# Reshaping a minibinder against a citrate lyase holo-ACP synthase

The target was citrate lyase holo-[acyl-carrier protein] synthase from Globicatella: MSNSQVFDGESVTLLEMLQAREERQELQRNIFLKAPQGTLLYITMNIPGEIKNSKILKRVFECELNSLQRKFSKETILTRFVSNKTGNEAYILLSINPVLLKKRLIKYEEESQLGRLLDLDVHYKNKENIFQISRTEIGYPPRKCFLCDNIAKECGRSRSHSLDDIRLYISKKVLNYLEENSN

The starting design was a 70-residue minibinder: MDRDEAREVIRRILRRRFKEFGISEEEQRRIEEELIDYAIRVYEKEFYQGNIRPLSDVLRKYILKLRRRR

Predicted structure:
């Protein structure tokens, strides 16, 4: 498998991503309408550029989703997986304290082969509002850049890395992951 | 084009959900075009870096800046 195979999916536009983002927010709202006391784990892949998905990226996502589902099987209320050209994402609704879940997920990210390729976001509903728990709210440093030790938000703003560099790094991580987990 | 359609998506979001941005309906109508202009510039610049952010995250600091003007 090669770099070109990891990024061989369909190209998406900004319009398509905006429409998908709106649909995802509606899905999150509907989940909390049915289960307002649950804690939502929202999983996405951090894929730069206009190619947001591929057969290889989907398989990597499915392997990680399966791993997370096994880890939290006793707390899981429901799971939903969405995969299309705008990317891979999953929703795991859990009966677990949001802060405890976030702490466990930070540990999972630190121990993961994929590092920070996946975003593991924790949402919960309080009264009429849906909140996301940040790392800094619970005493952890901000997430670091995927390629370096800088804070990820600041690294992206400064454009410290070219798209080709980021894609090469992702390709190496993803192909190594599949080699070790394809059995 | 895709830009004009993206602007219409953002406009619909603002008109439907202005309360989530902490603004009144009257305020939203007054500043809507400025908010759309800003959001498009941010999204066009950052689209290729990863996942795009929710519109509320993109606009939060900008709305605070607009409120400090006379």
């Amino acid at each position: 498998m090669s770099n070109s195979q990891v990024f061989d999916g369909e190209s998406v536009t900004l319009l398509e991503m905006l429409q998908a983002r709106e649909e995802r927010q509606e899905l999150q709202r509907n989940i909390f309408l049915k289960a307002p006391q649950g804690t939502l784990l929202y999983i996405t892949m951090n894929i730069p550029g206009e190619i947001k998905n591929s057969k290889i990226l989907k398989r990597v996502f499915e392997c990680e989703l399966n791993s997370l589902q096994r880890k939290f099987s006793k707390e899981t209320i429901l799971t939903r997986f969405v995969s299309n050209k705008t990317g891979n994402e999953a929703y795991i609704l859990l009966s677990i304290n949001p802060v405890l879940l976030k702490k466990r997920l930070i540990k999972y990210e630190e121990e993961s082969q994929l590092g920070r390729l996946l975003d593991l976001d924790v949402h919960y509903k309080n009264k009429e509002n849906i909140f996301q728990i940040s790392r800094t709210e619970i005493g952890y440093p901000p997430r670091k850049c995927f390629l370096c030790d800088n804070i990820a938000k600041e690294c992206g703003r400064s454009r410290s890395h070219s798209l080709d560099d980021i894609r090469l790094y992702i390709s190496k991580k993803v192909l190594n992951y599949l080699e070790e987990n394809s059995n | 084009m895709d830009r004009d359609e993206a602007r219409e998506v953002i406009r619909r979001i603002l008109r439907r959900r202005f309360k989530e941005f902490g603004i009144s309906e009257e305020e939203q109508r007054r500043i809507e075009e400025e908010l759309i202009d800003y959001a498009i510039r941010v999204y066009e610049k950052e689209f290729y870096q990863g996942n795009i952010r929710p519109l509320s995250d993109v606009l939060r600091k900008y709305i605070l800046k607009l409120r400090r003007r006379r």

The site centred on a target helix displaying Leu14, Leu15, Met17 and Leu18, followed by the charged Arg21, Glu22 and Arg29. Beside it lay a target loop running from Asn46 to Lys52. The binder laid its first helix along the target's helix, while the end of its second helix and the following loop reached across to the target's loop.

Every structure and binding effect described here was computed, and none was measured. Each variant was built on the incumbent, the best design up to that point, and compared with it.

## 1. Positions 16, 17 and 49

The first variant put glycine in place of the binder's Arg16, phenylalanine in place of Arg17 and tryptophan in place of Gln49. Arg16 had grazed target Glu22, Arg17 had paired with it and hydrogen-bonded to target Gln25, and Gln49 had rested on target Gly156. Predicted affinity was essentially unchanged, so the incumbent stayed.

Gly16 and Phe17 made no lasting contact, while Trp49 reached target His161 and Ile166. Either the exposed salt bridge was worth little or the new packing offset its loss.

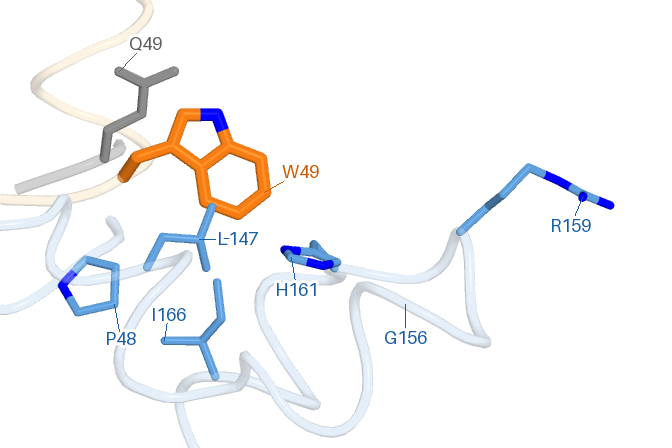
Tryptophan in place of Gln49 near target His161 and Ile166, with the old side chain gray, the new one orange and target residues blue. Throughout, dashed lines are the polar contacts of just the one model drawn; the description keeps to bonds found in a majority of the models.

## 2. Positions 10, 44 and 52

Valine went in place of Ile10, tyrosine in place of Glu44 and aspartate in place of Ile52. Both isoleucines had packed against target Leu18, Ile52 also against Met17, and Glu44 had brushed Leu14. These substitutions sharply reduced predicted affinity.

No reliable binding arrangement emerged. I suspected the aspartate most, since pressing a carboxylate against a hydrophobic patch strips its water without compensation.

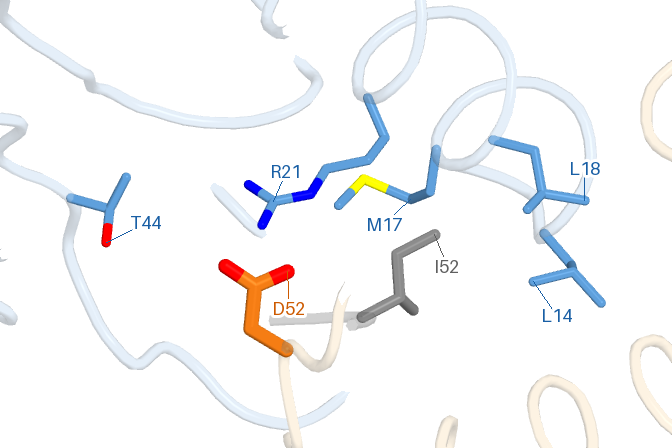
Aspartate in place of Ile52, overlaid on the incumbent's pose, with target Leu14, Met17 and Leu18.

## 3. Positions 6 and 9

This variant carried aspartate in place of Ala6 and histidine in place of Val9, both previously in light contact with target Leu15 and Leu18. Modelled binding moved downward.

His9 packed against those leucines and target Gln19, but Asp6 only skimmed the surface, and the binder's Glu5 left target Leu15. Polar groups probably made poor partners for the leucines.

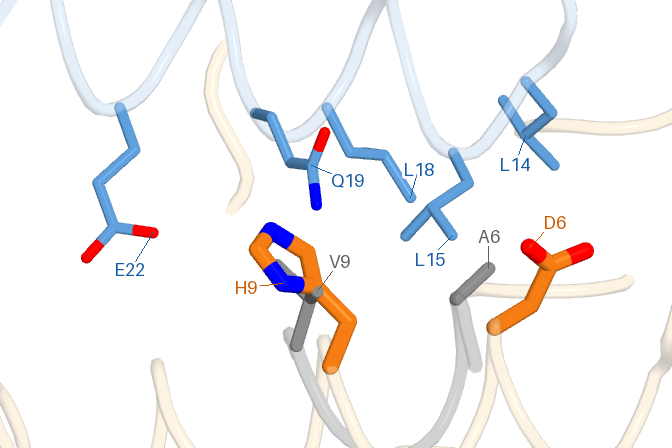
Histidine in place of Val9 and aspartate in place of Ala6, beside target Leu14, Leu15, Leu18 and Gln19.

## 4. Positions 44 and 51

Aspartate went in place of Glu44, which had brushed target Leu14, and tyrosine in place of Asn51, which had hydrogen-bonded to target Thr44 and the Met45 backbone. The pair left a much weaker predicted binder.

The complex could not be placed with confidence. A bulky ring may not have fitted the asparagine's polar niche, although aspartate could also have destabilised the binder's second helix.

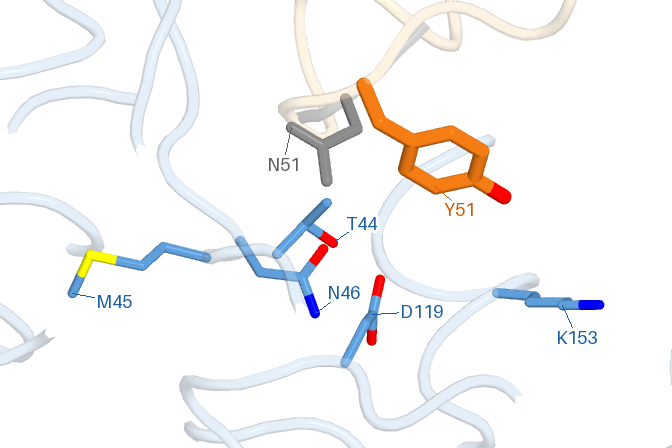
Tyrosine in place of Asn51, with target Thr44, Met45, Asn46 and Asp119.

## 5. Positions 6, 45 and 52

Next came isoleucine in place of Ala6, tyrosine in place of Lys45 and leucine in place of Ile52. Ala6 had grazed target Leu15 and Leu18, Lys45 had grazed Arg159, and Ile52 had lain on Met17 and Leu18. The result was tighter predicted binding, and all three were carried forward.

Ile6 covered target Leu14, Leu15 and Leu18. Leu52 extended its packing to Leu14 and made a backbone hydrogen bond to Arg21, while Tyr45 bonded to the target backbone at Gly156 and Arg157. Fuller burial of the hydrophobic patch was a plausible explanation, though no single substitution could take the credit.

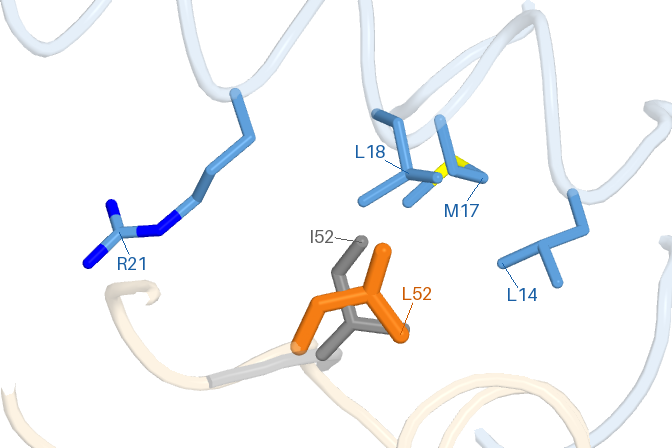
Leucine in place of Ile52, with target Leu14, Met17, Leu18 and Arg21.

## 6. Positions 45, 47 and 48

Phenylalanine went in place of both Tyr45 and Tyr48, and arginine in place of Phe47. Tyr45 had bonded to the target backbone, Tyr48 had lain on target Gly49, and Phe47 had nestled among target Val12, Thr13, Leu14, Met17, Glu50 and Lys52. With these in the sequence, predicted affinity was lower.

Arg47 bonded to the backbone of target Val12 but packed only on Leu14. Phe45 lost the hydroxyl's hydrogen bonds, whereas Phe48 kept its backbone bond to target Gly49. The underfilled pocket at 47 seemed the likeliest cost.

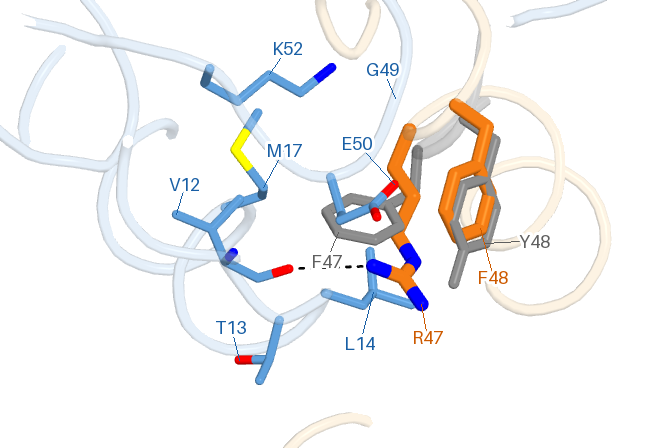
Arginine in place of Phe47 and phenylalanine in place of Tyr48, with target Val12, Leu14, Met17, Gly49 and Lys52.

## 7. Positions 43, 51 and 52

Threonine went in place of both Tyr43 and Asn51, and tryptophan in place of Leu52. Tyr43 and Leu52 had shared target Leu14 and Leu18, and Asn51 had bonded to target Thr44, Asn46 and Asp119. The substitutions greatly reduced predicted affinity.

The binder shifted on the target. Trp52 left both leucines and reached target Arg24, Thr44, Thr86 and Gly87, Thr43 lost Leu18, and Thr51 made no hydrogen bonds. The indole was perhaps too large for the leucine's seat.

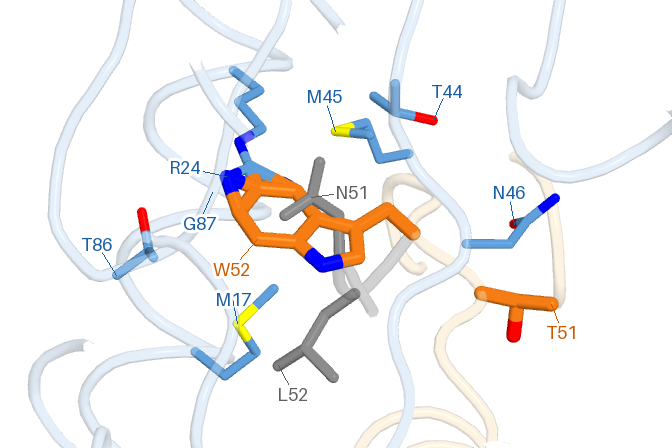
Tryptophan in place of Leu52 and threonine in place of Asn51 near target Met17, Arg24 and Asn46, with the incumbent overlaid on the variant's pose.

## 8. Positions 6, 13 and 48

This variant had leucine in place of Ile6, histidine in place of Ile13 and lysine in place of Tyr48. The old residues had packed on the target's leucine cluster, Glu22 and Gly49, respectively. Modelled binding moved steeply downward.

Leu6 no longer reached target Leu18, and Lys48 kept the backbone bond but lost the packing. His13 lay against target Arg21 and Glu22, while the binder's Arg17 lost its salt bridges. Several modest losses may have added up.

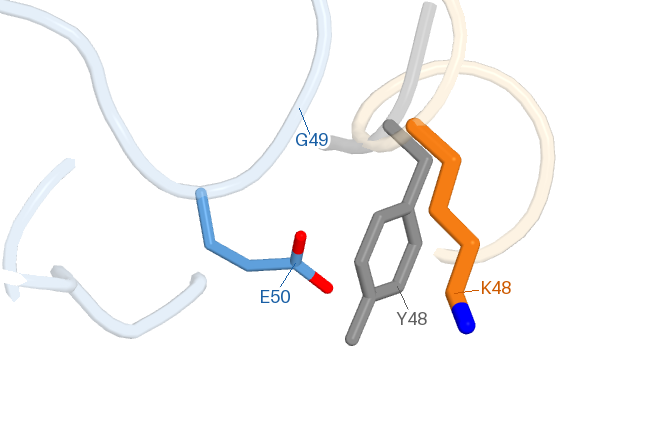
Lysine in place of Tyr48, beside target Gly49 and Glu50.

## 9. Positions 5, 17, 20 and 52

Tyrosine went in place of Glu5, serine in place of Arg17, alanine in place of Glu20 and phenylalanine in place of Leu52. Glu5 had touched target Leu15, Arg17 had paired with Glu22 and Glu26, Glu20 had paired with Arg29, and Leu52 had occupied the hydrophobic patch. The predicted binder was far weaker.

There was no trustworthy pose to inspect. Since Arg17 had been replaced before without net cost, another aromatic ring at 52 was my main suspect.

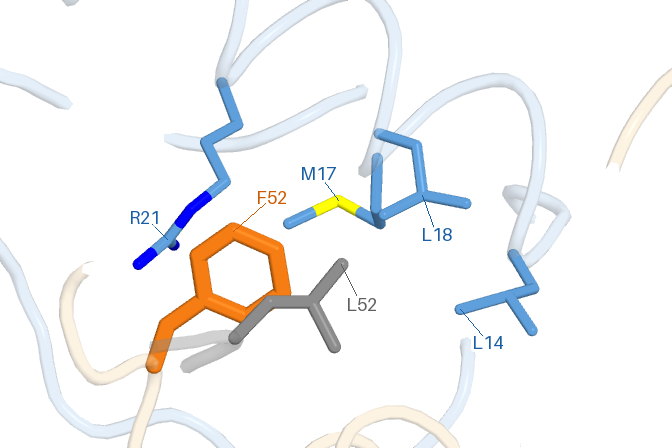
Phenylalanine in place of Leu52, with target Leu14, Met17, Leu18 and Arg21.

## 10. Positions 47, 49 and 53

Here leucine stood in place of Phe47, lysine in place of Gln49 and glycine in place of Arg53. Phe47 had filled its pocket, while Gln49 had only grazed the target around Pro48 and Arg159, and Arg53 had grazed Arg21. These produced much weaker predicted binding.

The variant found no convincing pose. Of the three, Phe47 had by far the most contact to lose, though glycine may also have loosened the binder's loop.

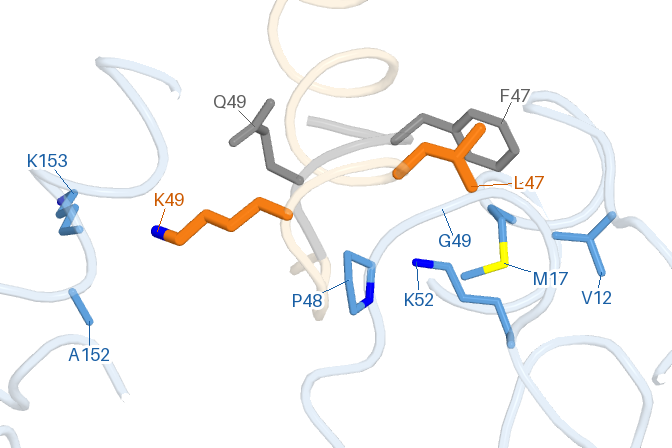
Leucine in place of Phe47 and lysine in place of Gln49, with target Val12, Met17, Pro48 and Lys52.

## 11. Positions 47 and 54

Valine went in place of the pocket residue Phe47, and glutamine in place of Pro54, which had rested on target Arg21. With both present, predicted affinity was far lower.

The docking was again uncertain. Valine was probably too short to span the pocket, and losing proline may have made the loop more flexible.

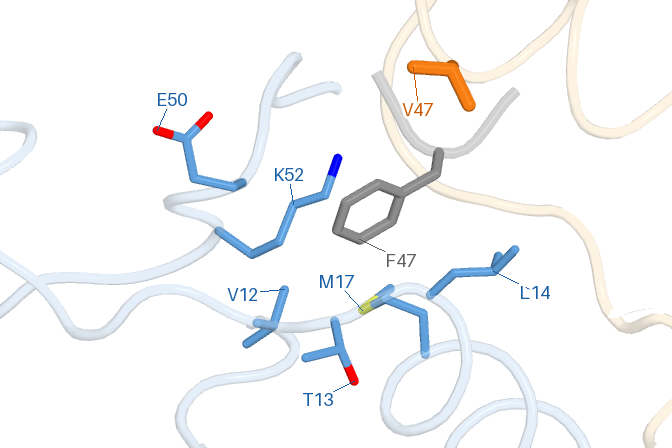
Valine in place of Phe47, with target Val12, Leu14, Met17 and Lys52.

## 12. Positions 20, 48, 49 and 57

The variant put valine in place of Glu20, methionine in place of Tyr48, tyrosine in place of Gln49 and arginine in place of Asp57. Glu20 had paired with target Arg29 and Tyr48 had lain on Gly49; Gln49 had made only glancing contacts and Asp57 nothing lasting. The substitutions enhanced predicted affinity, and all four entered the incumbent.

Met48 kept the backbone bond and packed on target Gly49 and Glu50, while Tyr49 reached target Ile166. Val20 made no lasting contact, and Arg57 merely brushed target Gln132. The added packing apparently outweighed the exposed salt bridges that disappeared.

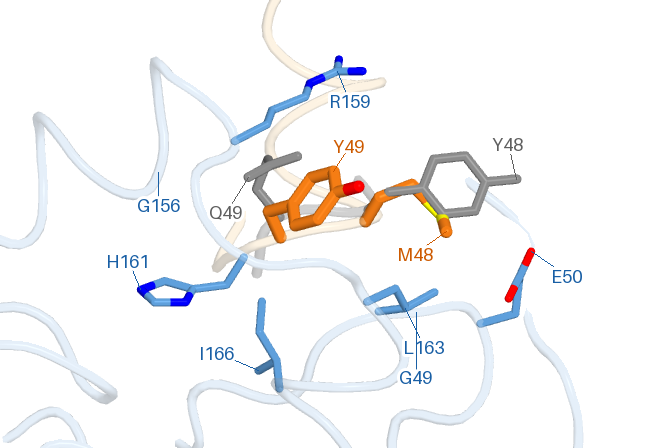
Methionine in place of Tyr48 and tyrosine in place of Gln49, with target Gly49, Glu50 and Ile166.

## 13. Positions 43 and 47

Tryptophan went in place of Tyr43, which had covered target Leu14 and Leu18, and leucine in place of Phe47 in the neighbouring pocket. Modelled binding fell sharply.

Trp43 still covered both leucines. Leu47, however, made only backbone bonds to target Gly49 and Lys52, and the binder's Met48 lost its packing too. This suggested that the phenyl ring also held its neighbour in position.

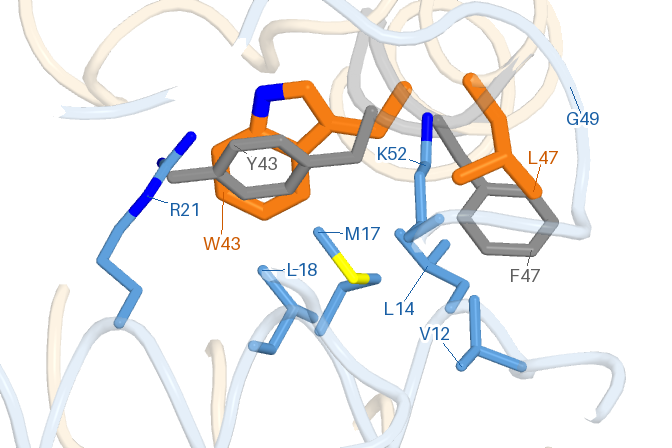
Leucine in place of Phe47 and tryptophan in place of Tyr43, with target Leu14, Leu18, Gly49 and Lys52.

## 14. Positions 43, 47 and 54

Phenylalanine went in place of Tyr43, histidine in place of Phe47 and arginine in place of Pro54. The two aromatics had shared target Leu14, and Pro54 had skimmed Arg21 and Gln25. The changes left a much weaker predicted binder.

Phe43 preserved the leucine contacts, and Arg54 found no stable partner. His47 packed on target Val12 and Leu14 but missed the rest of the pocket, so a smaller, polar ring was probably insufficient.

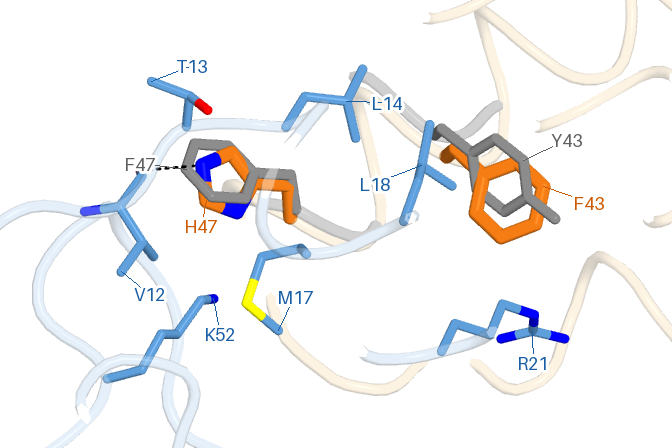
Histidine in place of Phe47 and phenylalanine in place of Tyr43, with target Val12, Leu14, Met17 and Leu18.

## 15. Positions 45 and 51

This variant had histidine in place of Tyr45 and serine in place of Asn51. Tyr45 had bonded to the target backbone at Gly156 and Arg157, and Asn51 to target Asn46 and Asp119. Predicted binding was about the same, and the incumbent stayed.

His45 kept the bond to Gly156 and Ser51 the bond to Asn46, suggesting that the other two were dispensable.

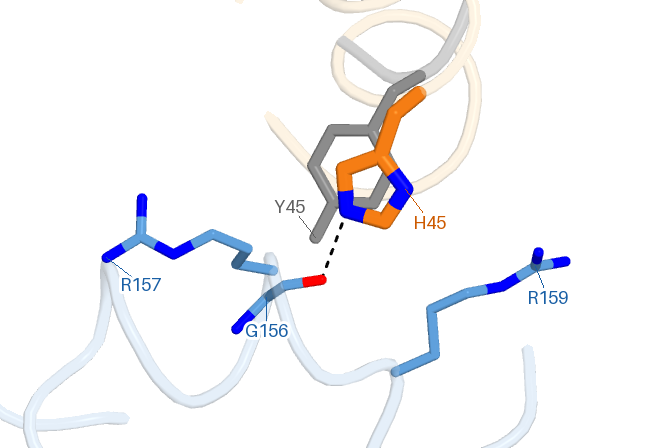
Histidine in place of Tyr45, with target Gly156, Arg157 and Arg159.

## 16. Positions 9 and 51

Isoleucine went in place of Val9, which had grazed target Leu15 and Leu18, and serine again in place of Asn51, the partner of target Asn46 and Asp119. Predicted affinity was higher, and both were kept.

Ile9 packed on target Leu18, as did the binder's Ile6, while Ser51 held Asn46. Because serine had appeared in a neutral variant, the isoleucine's extra carbon was the likelier contributor, though neither was tested alone.

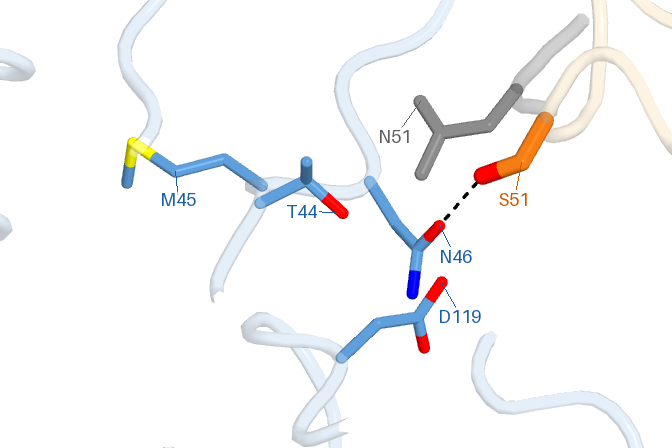
Serine in place of Asn51, with target Thr44, Asn46 and Asp119.

## 17. Positions 16, 47 and 54

Glutamine went in place of Arg16, leucine in place of Phe47 and alanine in place of Pro54. Arg16 had by now paired with target Glu22, Phe47 had filled its pocket, and Pro54 had brushed target Arg21. The substitutions strongly reduced predicted affinity.

Gln16 only grazed target Gln25, and Ala54 made no lasting contact. Leu47 again made backbone bonds without pocket packing, which seemed the main cause, and the binder's Ser51 lost target Asn46.

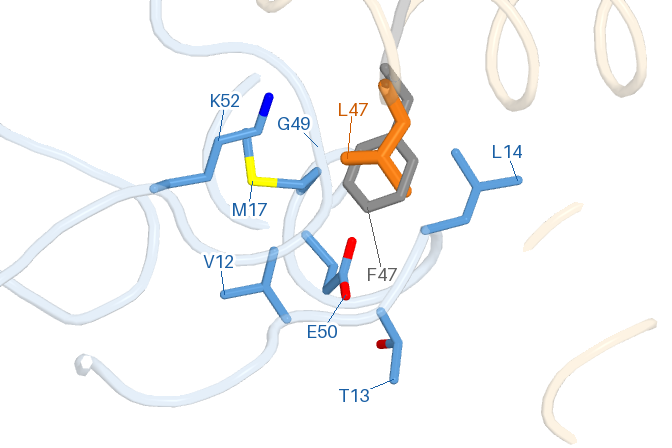
Leucine in place of Phe47, with target Val12, Leu14, Met17 and Lys52.

## The final design and what the target wants

The best design was variant 16, which also carried the substitutions from variants 5 and 12: MDRDEIREIIRRILRRRFKVFGISEEEQRRIEEELIDYAIRVYEYEFMYGSLRPLSRVLRKYILKLRRRR

It was predicted to bind far better than the start, with a confidently modelled interface.

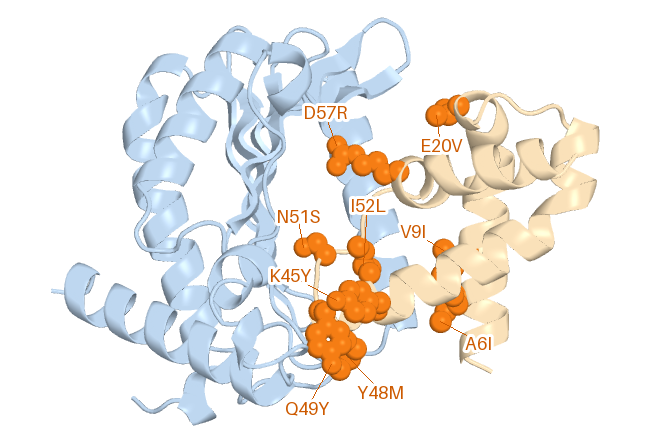
The final complex, with the target pale blue, the binder pale orange and side chains differing from the start as orange spheres.

The predictions favored phenylalanine at binder position 47, in the pocket between target Val12, Leu14, Met17 and Lys52. Every variant with arginine, leucine, valine or histidine there lost ground, albeit always alongside other substitutions.

They also favored close aliphatic cover of the target's leucine-rich helix, with isoleucine at binder positions 6 and 9 and leucine at 52, next to Tyr43. Polar groups at 6 and 9, and charge or aromatic bulk at 52, appeared only in poorer variants and looked best avoided.

Along the target's loop, the preferred arrangement was methionine at binder position 48, backbone-bonded to target Gly49, an aromatic at 49 reaching target Ile166, and serine or asparagine at 51 bonding to target Asn46. Exposed salt bridges seemed more negotiable than this closely fitted packing.